Target, a bacterial HIT family protein: MDCIFCNIIKGDSAAEILYRDDKVISFLDIRPVNLGHTLVVPIEHHSNFEEMPDDLLAYMFPVLRDISVAVKKGTGAEGFNVICNNGKTAGQTVFHCHYHIIPRFDSDLIRYKIDFKSYSREELNHYGNLIRNSLRNNNG

Starting binder, a nanobody of 116 residues: QLQLVESGGGLVQAGGSMRLSCAASGSIEPYNMGWHRQAPGKQRELVAAILLGRIIYDDSVKGRFTISRDNTKNTVYLQMNSLKVEDTAVYYCARVDYRGNTADYWGQGTQVTVSS

Modelled complex:
């Protein structure tokens, strides 16, 4: 499998590594949204968030939090985003699960075009039921 | 492969001080580092770890021991003050996980003996 993150993990491709242990690696994104944009990546290759094992998720989130704090402090950011893109439609381009930490500033030029939706009362209940049914879907 | 070499151990009287050093053969900057110790007849236990912006100490050494690192020298230190006979152990430098409890690289250890 030709995965750029696996190559970075093996040392076959260069990266500015910020943190590493036997389960997690973190390095700078080479196409930063803001300078200091950081990736947090499991050493094991899992394509996306839904495929991540429970124990690895439990291990990674405290590490992700600590790296996020370091990114905020080190860049002088006023806030930050933590984003995991899942699927091409959501902007995933490397199919090795990873979390973006994007430092944010009041002066930054990052703007989202958002067409906010509204629910009717019936639509709200309907979408709630769709999701609840999926959570309980055991085909049984 | 990463090699860790401890130094600075030896004999010291109770109430005294000692500084341990751990020299790494490569960069330690992105890694969590720690010190463990193994007293006679006991299991190896965490003494101190220096993690991502966090330092952990075992309760028995808080206020007496200080862990530090110098990334330019690829070296980790353990300053041990107000030493007690109970601190007698082999001290191991390690590259540790996020919790400090497990390691993928260990040093050979350095003996610290505290006499009364």
């Amino acid at each position: 499998m030709d995965c750029i993150f696996c190559n970075i993990i093996k040392g076959d491709s260069a990266a500015e590594i910020l943190y590493r242990d036997d389960k997690v690696i973190s390095f700078l994104d080479i196409r930063p949204v803001n300078l200091g944009h950081t990736l947090v990546v499991p050493i094991e290759h899992h394509s996306n968030f839904e495929e991540m094992p429970d124990d690895l998720l439990a291990y990674m989130f405290p590490v992700l939090r600590d790296i996020s704090v370091a990114v905020k402090k080190g860049t002088g950011a006023e806030g930050f985003n933590v984003i995991c893109n899942n699927g091409k439609t959501a902007g995933q381009t490397v199919f090795h699960c990873h979390y973006h930490i994007i430092p944010r500033f009041d002066s930054d030029l990052i703007r989202y075009k958002i067409d906010f939706k509204s629910y009717s009362r019936e639509e709200l209940n309907h979408y709630g039921n769709l999701i609840r049914n999926s959570l309980r879907n055991n085909n049984g | 492969q990463l090699q860790l070499v401890e130094s600075g151990g030896g004999l010291v009287q109770a109430g005294g001080s000692m500084r341990l050093s751990c020299a790494a053969s490569g960069s330690i900057e992105p890694y969590n580092m720690g010190w463990h110790r193994q007293a006679p007849g006991k299991q190896r236990e965490l003494v101190a770890a220096i993690l991502l912006g966090r330092i952990i100490y075992d309760d028995s050494v808080k206020g007496r021991f200080t862990i530090s690192r110098d990334n330019t020298k690829n070296t980790v230190y353990l300053q041990m003050n107000s030493l007690k006979v109970e601190d007698t152990a082999v001290y191991y430098c390690a590259r540790v996980d996020y919790r400090g409890n497990t390691a993928d690289y260990w040093g050979q250890g350095t003996q610290v003996t505290v006499s009364s």

The site pairs a target helix, from Tyr59 to Ala70, with a short strand and its flanking loops, from Ile17 to Asp22. In the binder's CDR1 loop, Pro30, Tyr31 and Asn32 lie against the strand. Leu52 in CDR2 bridges strand and helix, and Tyr98 in CDR3 rests on the helix. Residues are numbered sequentially along each chain, without an antibody scheme. All structures and outcomes here are a model's predictions, with nothing measured in a laboratory.

What happens when binder Asp97 is mutated to Trp?

Prediction: The mutation is predicted to destabilize the complex. Asp97 only grazes target Tyr59, and with Trp the binder has no reliable placement. The large indole ring may not fit here.

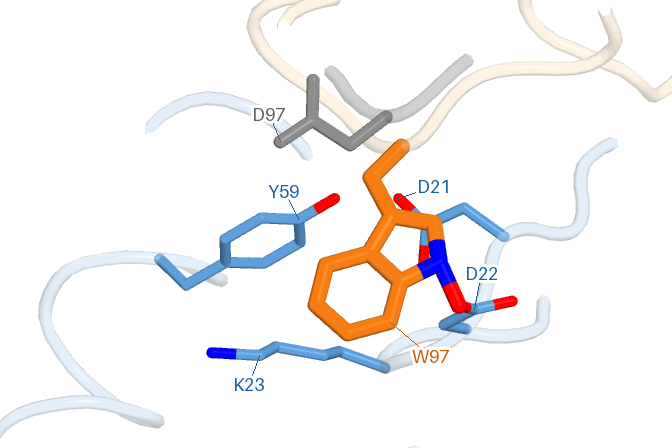
Binder Asp97 to Trp, with the old side chain gray, the new one orange, and target Asp21, Asp22, Lys23 and Tyr59 blue. Dashes in these pictures mark polar contacts in a single prediction; the text counts only contacts that most of the models share.

What about Gly53 to Leu with Asp97 to Asn, again in the starting binder?

Prediction: Together they are predicted to strengthen binding, and this mutant becomes the best design so far. Gly53 has no lasting contact, whereas Leu53 lies against target Asp66 and Val69. Asn97 brushes target Asp22 and Tyr59, and binder Tyr98 gains contact with target Tyr19. Added nonpolar packing and the removal of a negative charge near Asp22 could both contribute.

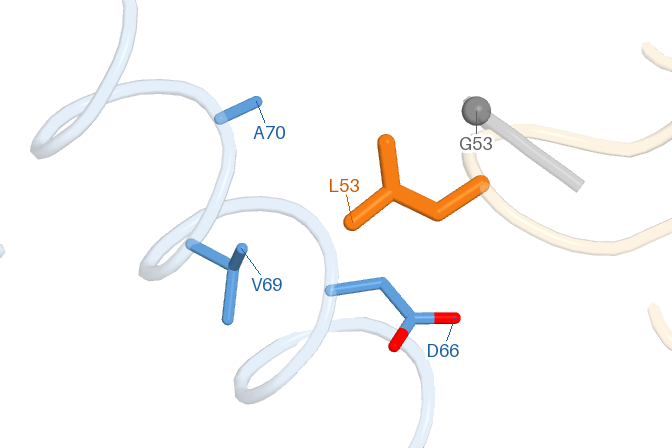
Binder Gly53 to Leu, with target Asp66, Val69 and Ala70.

How does the best design so far respond to Tyr98 to Arg?

Prediction: Binding is predicted to weaken sharply. Tyr98 touches target Tyr19, Tyr59, Pro62 and Val63 and hydrogen-bonds to Tyr59 and Asp66, while the mutant cannot be placed with confidence. Arg could in principle pair with Asp66, but it probably cannot replace the ring's broad packing surface.

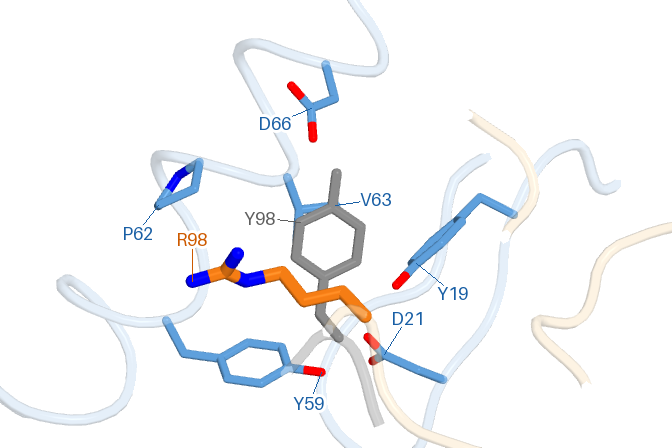
Binder Tyr98 to Arg, with target Tyr19, Tyr59, Pro62, Val63 and Asp66.

What follows from Pro30 to Met and Asn32 to Arg in the binder's CDR1?

Prediction: The pair is predicted to destabilize the complex greatly. Both original residues sit against target Tyr19; Asn32 also hydrogen-bonds to it, and Pro30 forms a backbone hydrogen bond with target Arg20. No dependable pose emerges for the mutant, perhaps because long, flexible side chains disrupt this close fit.

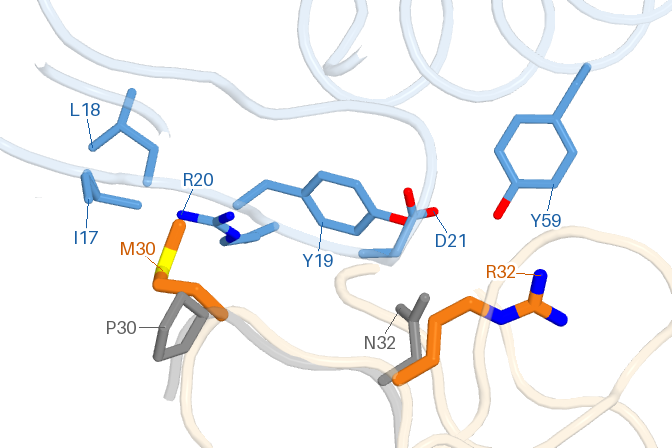
Binder Pro30 to Met and Asn32 to Arg, overlaid on the earlier pose, with target Ile17 through Asp21.

Suppose the binder takes Leu52 to Trp and Arg54 to Phe?

Prediction: Much weaker binding is predicted. Leu52 nestles among target Tyr19, Asp66 and Ile67, and Arg54 forms a salt bridge with Asp66 despite lying near the positive target Arg65. The mutant's position is uncertain. Phe cannot keep the salt bridge and Trp may crowd its neighbors, but their effects cannot be separated.

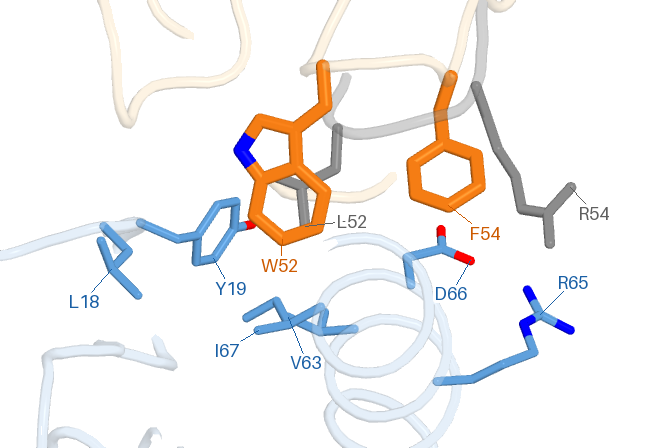
Binder Leu52 to Trp and Arg54 to Phe, overlaid on the earlier pose, with target Tyr19, Arg65, Asp66 and Ile67.

What does binder Leu52 to Tyr do?

Prediction: It is predicted to weaken binding. Tyr52 meets target Ala70 in place of Tyr19, Asp66 and Ile67, and binder Tyr98 loses its contact with Tyr19. The longer, flat side chain seems unable to sit where Leu does, between strand and helix.

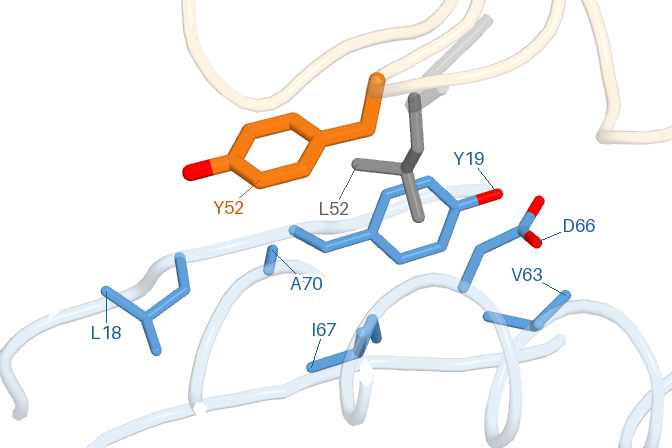
Binder Leu52 to Tyr, with target Tyr19, Asp66, Ile67 and Ala70.

How does a binder with Pro30 to Leu and Leu52 to Asp fare?

Prediction: These mutations are predicted to destabilize the complex severely. Both replace residues that lean on target Tyr19, and no trustworthy arrangement remains. Losing proline may loosen CDR1, while Asp52 would bring a negative charge close to target Asp66.

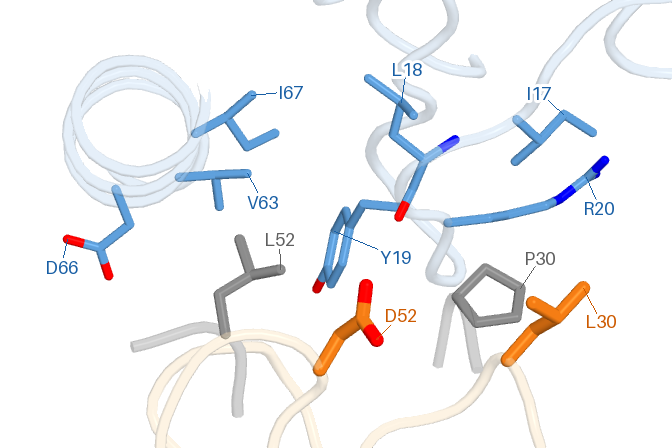
Binder Pro30 to Leu and Leu52 to Asp, with target Tyr19, Arg20, Asp66 and Ile67.

And binder Leu52 to Asp alone?

Prediction: This is predicted to weaken binding, though less than the double mutant, which suggests that Pro30 to Leu adds harm of its own. The binder again lacks a reliable pose. A short, charged side chain is probably a poor substitute for Leu against target Tyr19, Ile67 and the acidic Asp66.

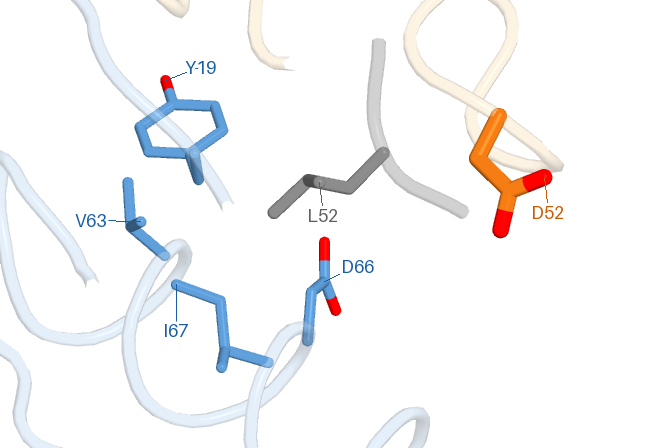
Binder Leu52 to Asp, overlaid on the earlier pose, with target Tyr19, Val63, Asp66 and Ile67.

What comes of Arg99 to Gly and Asp104 to Ser in the binder's CDR3?

Prediction: The pair is predicted to stabilize the complex, and both mutations join the best design so far. Gly99 gives up only a faint contact with target Tyr59. Ser104 hydrogen-bonds to target Asp22, whereas Asp104 has no steady partner. Binder Asn97 now also settles against Asp22, bonding to its side chain and backbone, although binder Tyr98 loses contact with target Tyr19. Less charge repulsion or a more flexible loop might allow this network to form.

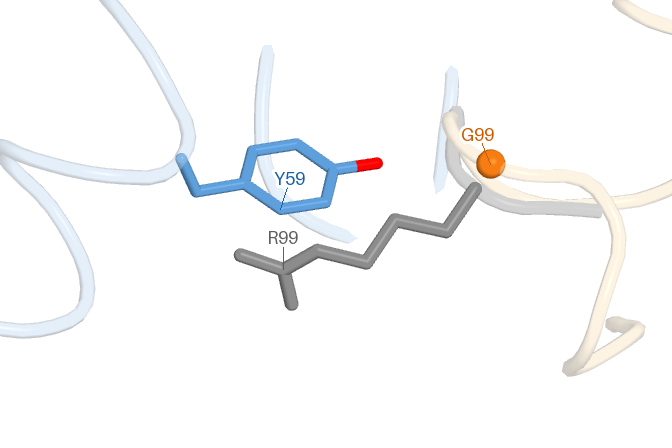
Binder Arg99 to Gly, with target Tyr59.

What is the effect of binder Tyr98 to Phe with Ser104 to Thr?

Prediction: Binding is predicted to weaken greatly. Phe98 keeps the contacts with target Tyr59, Pro62 and Val63 but, lacking a hydroxyl, loses the hydrogen bond and packing with Asp66. Thr104 touches target Asp22 without bonding to it. Either lost hydrogen bond could matter, even though both mutations are chemically conservative.

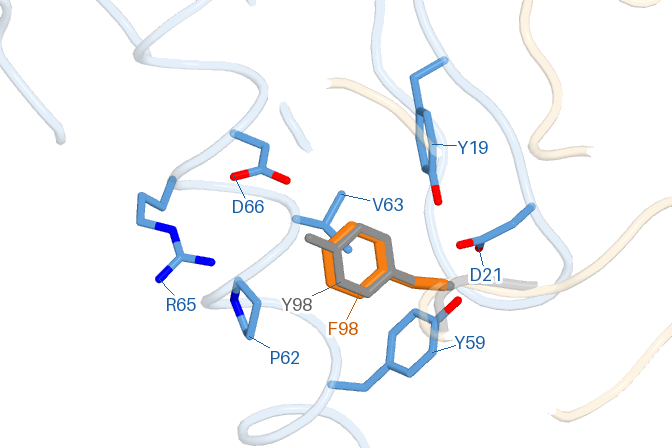
Binder Tyr98 to Phe, with target Tyr59, Pro62, Val63 and Asp66.

What if the binder carries Leu52 to Lys and Leu53 to Lys?

Prediction: A far less stable complex is predicted. The two leucines cover target Tyr19, Asp66, Ile67 and Val69, and the mutant finds no convincing position. Although Asp66 offers an opposite charge, this patch appears to favor nonpolar cover.

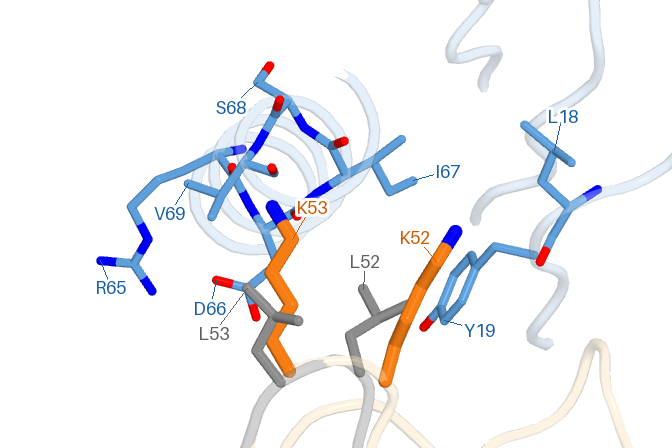
Binder Leu52 to Lys and Leu53 to Lys, overlaid on the earlier pose, with target Tyr19 and Arg65 through Val69.

How about binder Pro30 to Ser with the reversion of Asn97 to Asp?

Prediction: This combination is predicted to weaken binding substantially. Ser30 keeps the backbone hydrogen bond to target Arg20 but loses proline's packing against Tyr19. Asp97 rests on target Tyr59 and makes none of the bonds to Asp22, plausibly because the two acids repel. Binder Ser104 also loses its bond to Asp22, and binder Leu52 its contact with target Asp66.

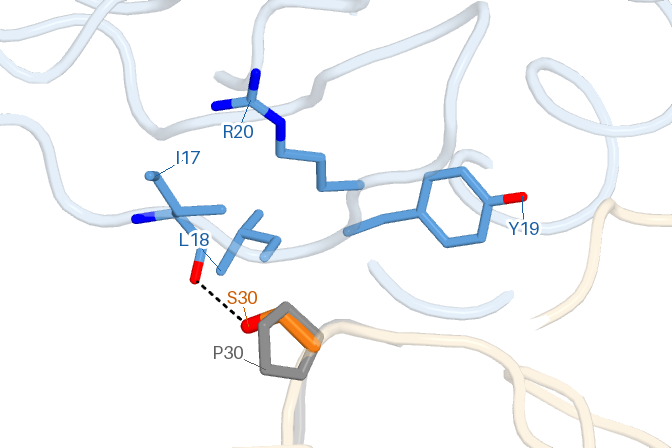
Binder Pro30 to Ser, with target Ile17, Leu18, Tyr19 and Arg20.

What happens with binder Leu51 to Val?

Prediction: The mutation is predicted to strengthen binding and is kept in the best design so far. Neither Leu51 nor Val51 touches the target steadily, so their contacts do not explain the gain. An indirect effect on the shape of CDR2 is possible.

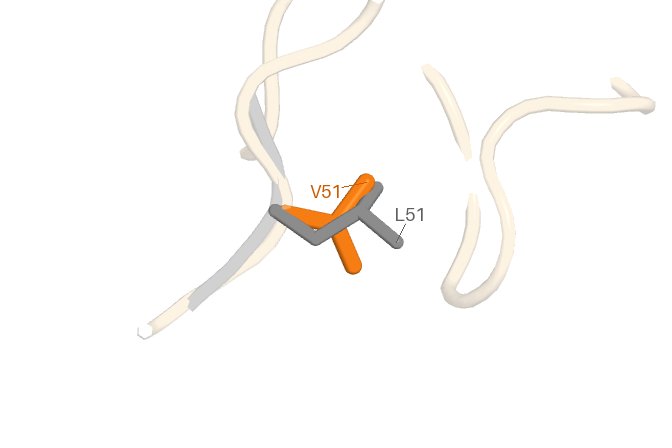
Binder Leu51 to Val, with no target residue close enough to be drawn.

Where do binder Val96 to Tyr and Ser104 to Lys lead?

Prediction: They are predicted to destabilize the complex strongly. Position 96 only skims target Asp21 with either side chain, while Lys104 trades the hydrogen bond to target Asp22 for a glancing contact. Lys may be too long to use its opposite charge here, though the bulk of Tyr96 could also be responsible.

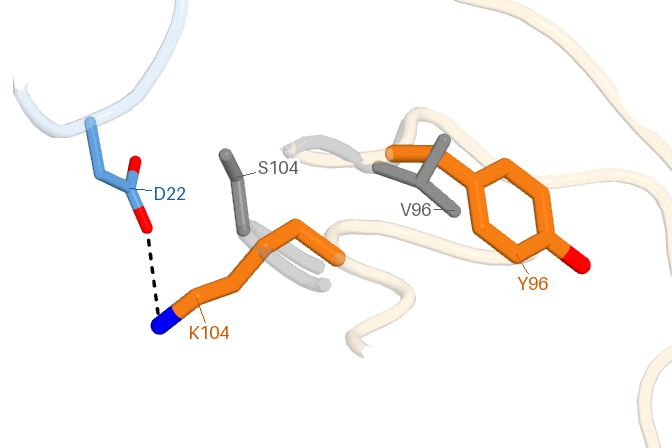
Binder Val96 to Tyr and Ser104 to Lys, with target Asp22.

What results from binder Asn32 to Arg with Tyr98 to Thr?

Prediction: The mutant is predicted to bind far more weakly. Asn32 bonds to target Tyr19 and Tyr98 spans the target helix from Tyr59 to Asp66; with both replaced, the binder's placement is unresolved. Thr is probably too small to cover the helix, and Arg may be too long beside Tyr19.

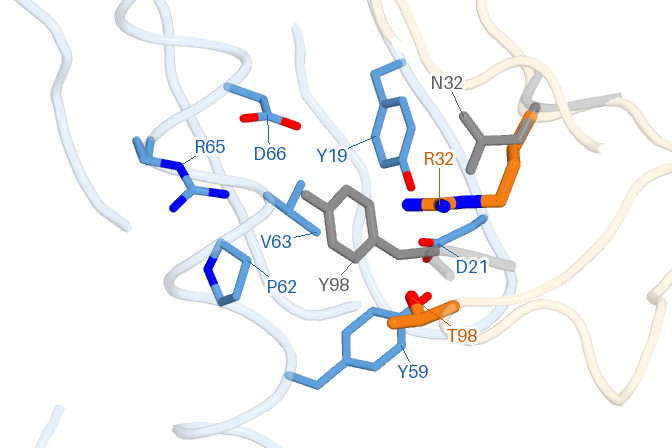
Binder Asn32 to Arg and Tyr98 to Thr, overlaid on the earlier pose, with target Tyr19, Tyr59, Pro62, Val63 and Asp66.

The best design overall carries Leu51 to Val, Gly53 to Leu, Asp97 to Asn, Arg99 to Gly and Asp104 to Ser. It is predicted to bind far more strongly than the starting nanobody, with a confidently modelled interface.

Its sequence: QLQLVESGGGLVQAGGSMRLSCAASGSIEPYNMGWHRQAPGKQRELVAAIVLLRIIYDDSVKGRFTISRDNTKNTVYLQMNSLKVEDTAVYYCARVNYGGNTASYWGQGTQVTVSS

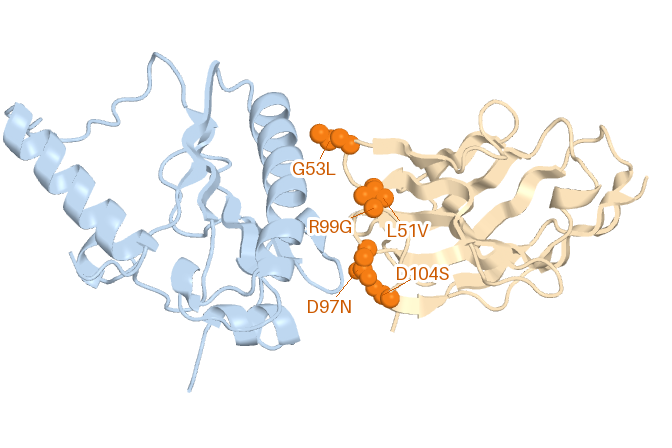
The whole final complex, with the target pale blue, the binder pale orange and the side chains that differ from the start as orange spheres.

What does this target want from a binder?

Along the target helix, the predictions favor Tyr at binder position 98, offering a ring for packing and a hydroxyl for target Asp66. They favor Leu at 52, between target Tyr19 and Ile67, over either Tyr or Asp. Binder Leu53 extends the nonpolar cover to target Val69, and binder Arg54 adds a salt bridge to Asp66. Val is preferred to Leu at 51, apparently indirectly.

Along the target strand and loop, they favor compact binder residues: Pro30 and Asn32 against target Tyr19, and the neutral hydrogen-bond donors Asn97 and Ser104 at target Asp22, accompanied by Gly99. These preferences, like those at 53 and 54, come from paired mutations and are less certain individually.

The predictions argue against losing the tyrosine at binder position 98, placing charged or aromatic residues at 52, putting bulky or acidic side chains at 97 and 104, and choosing Lys or Arg merely because a target Asp lies nearby.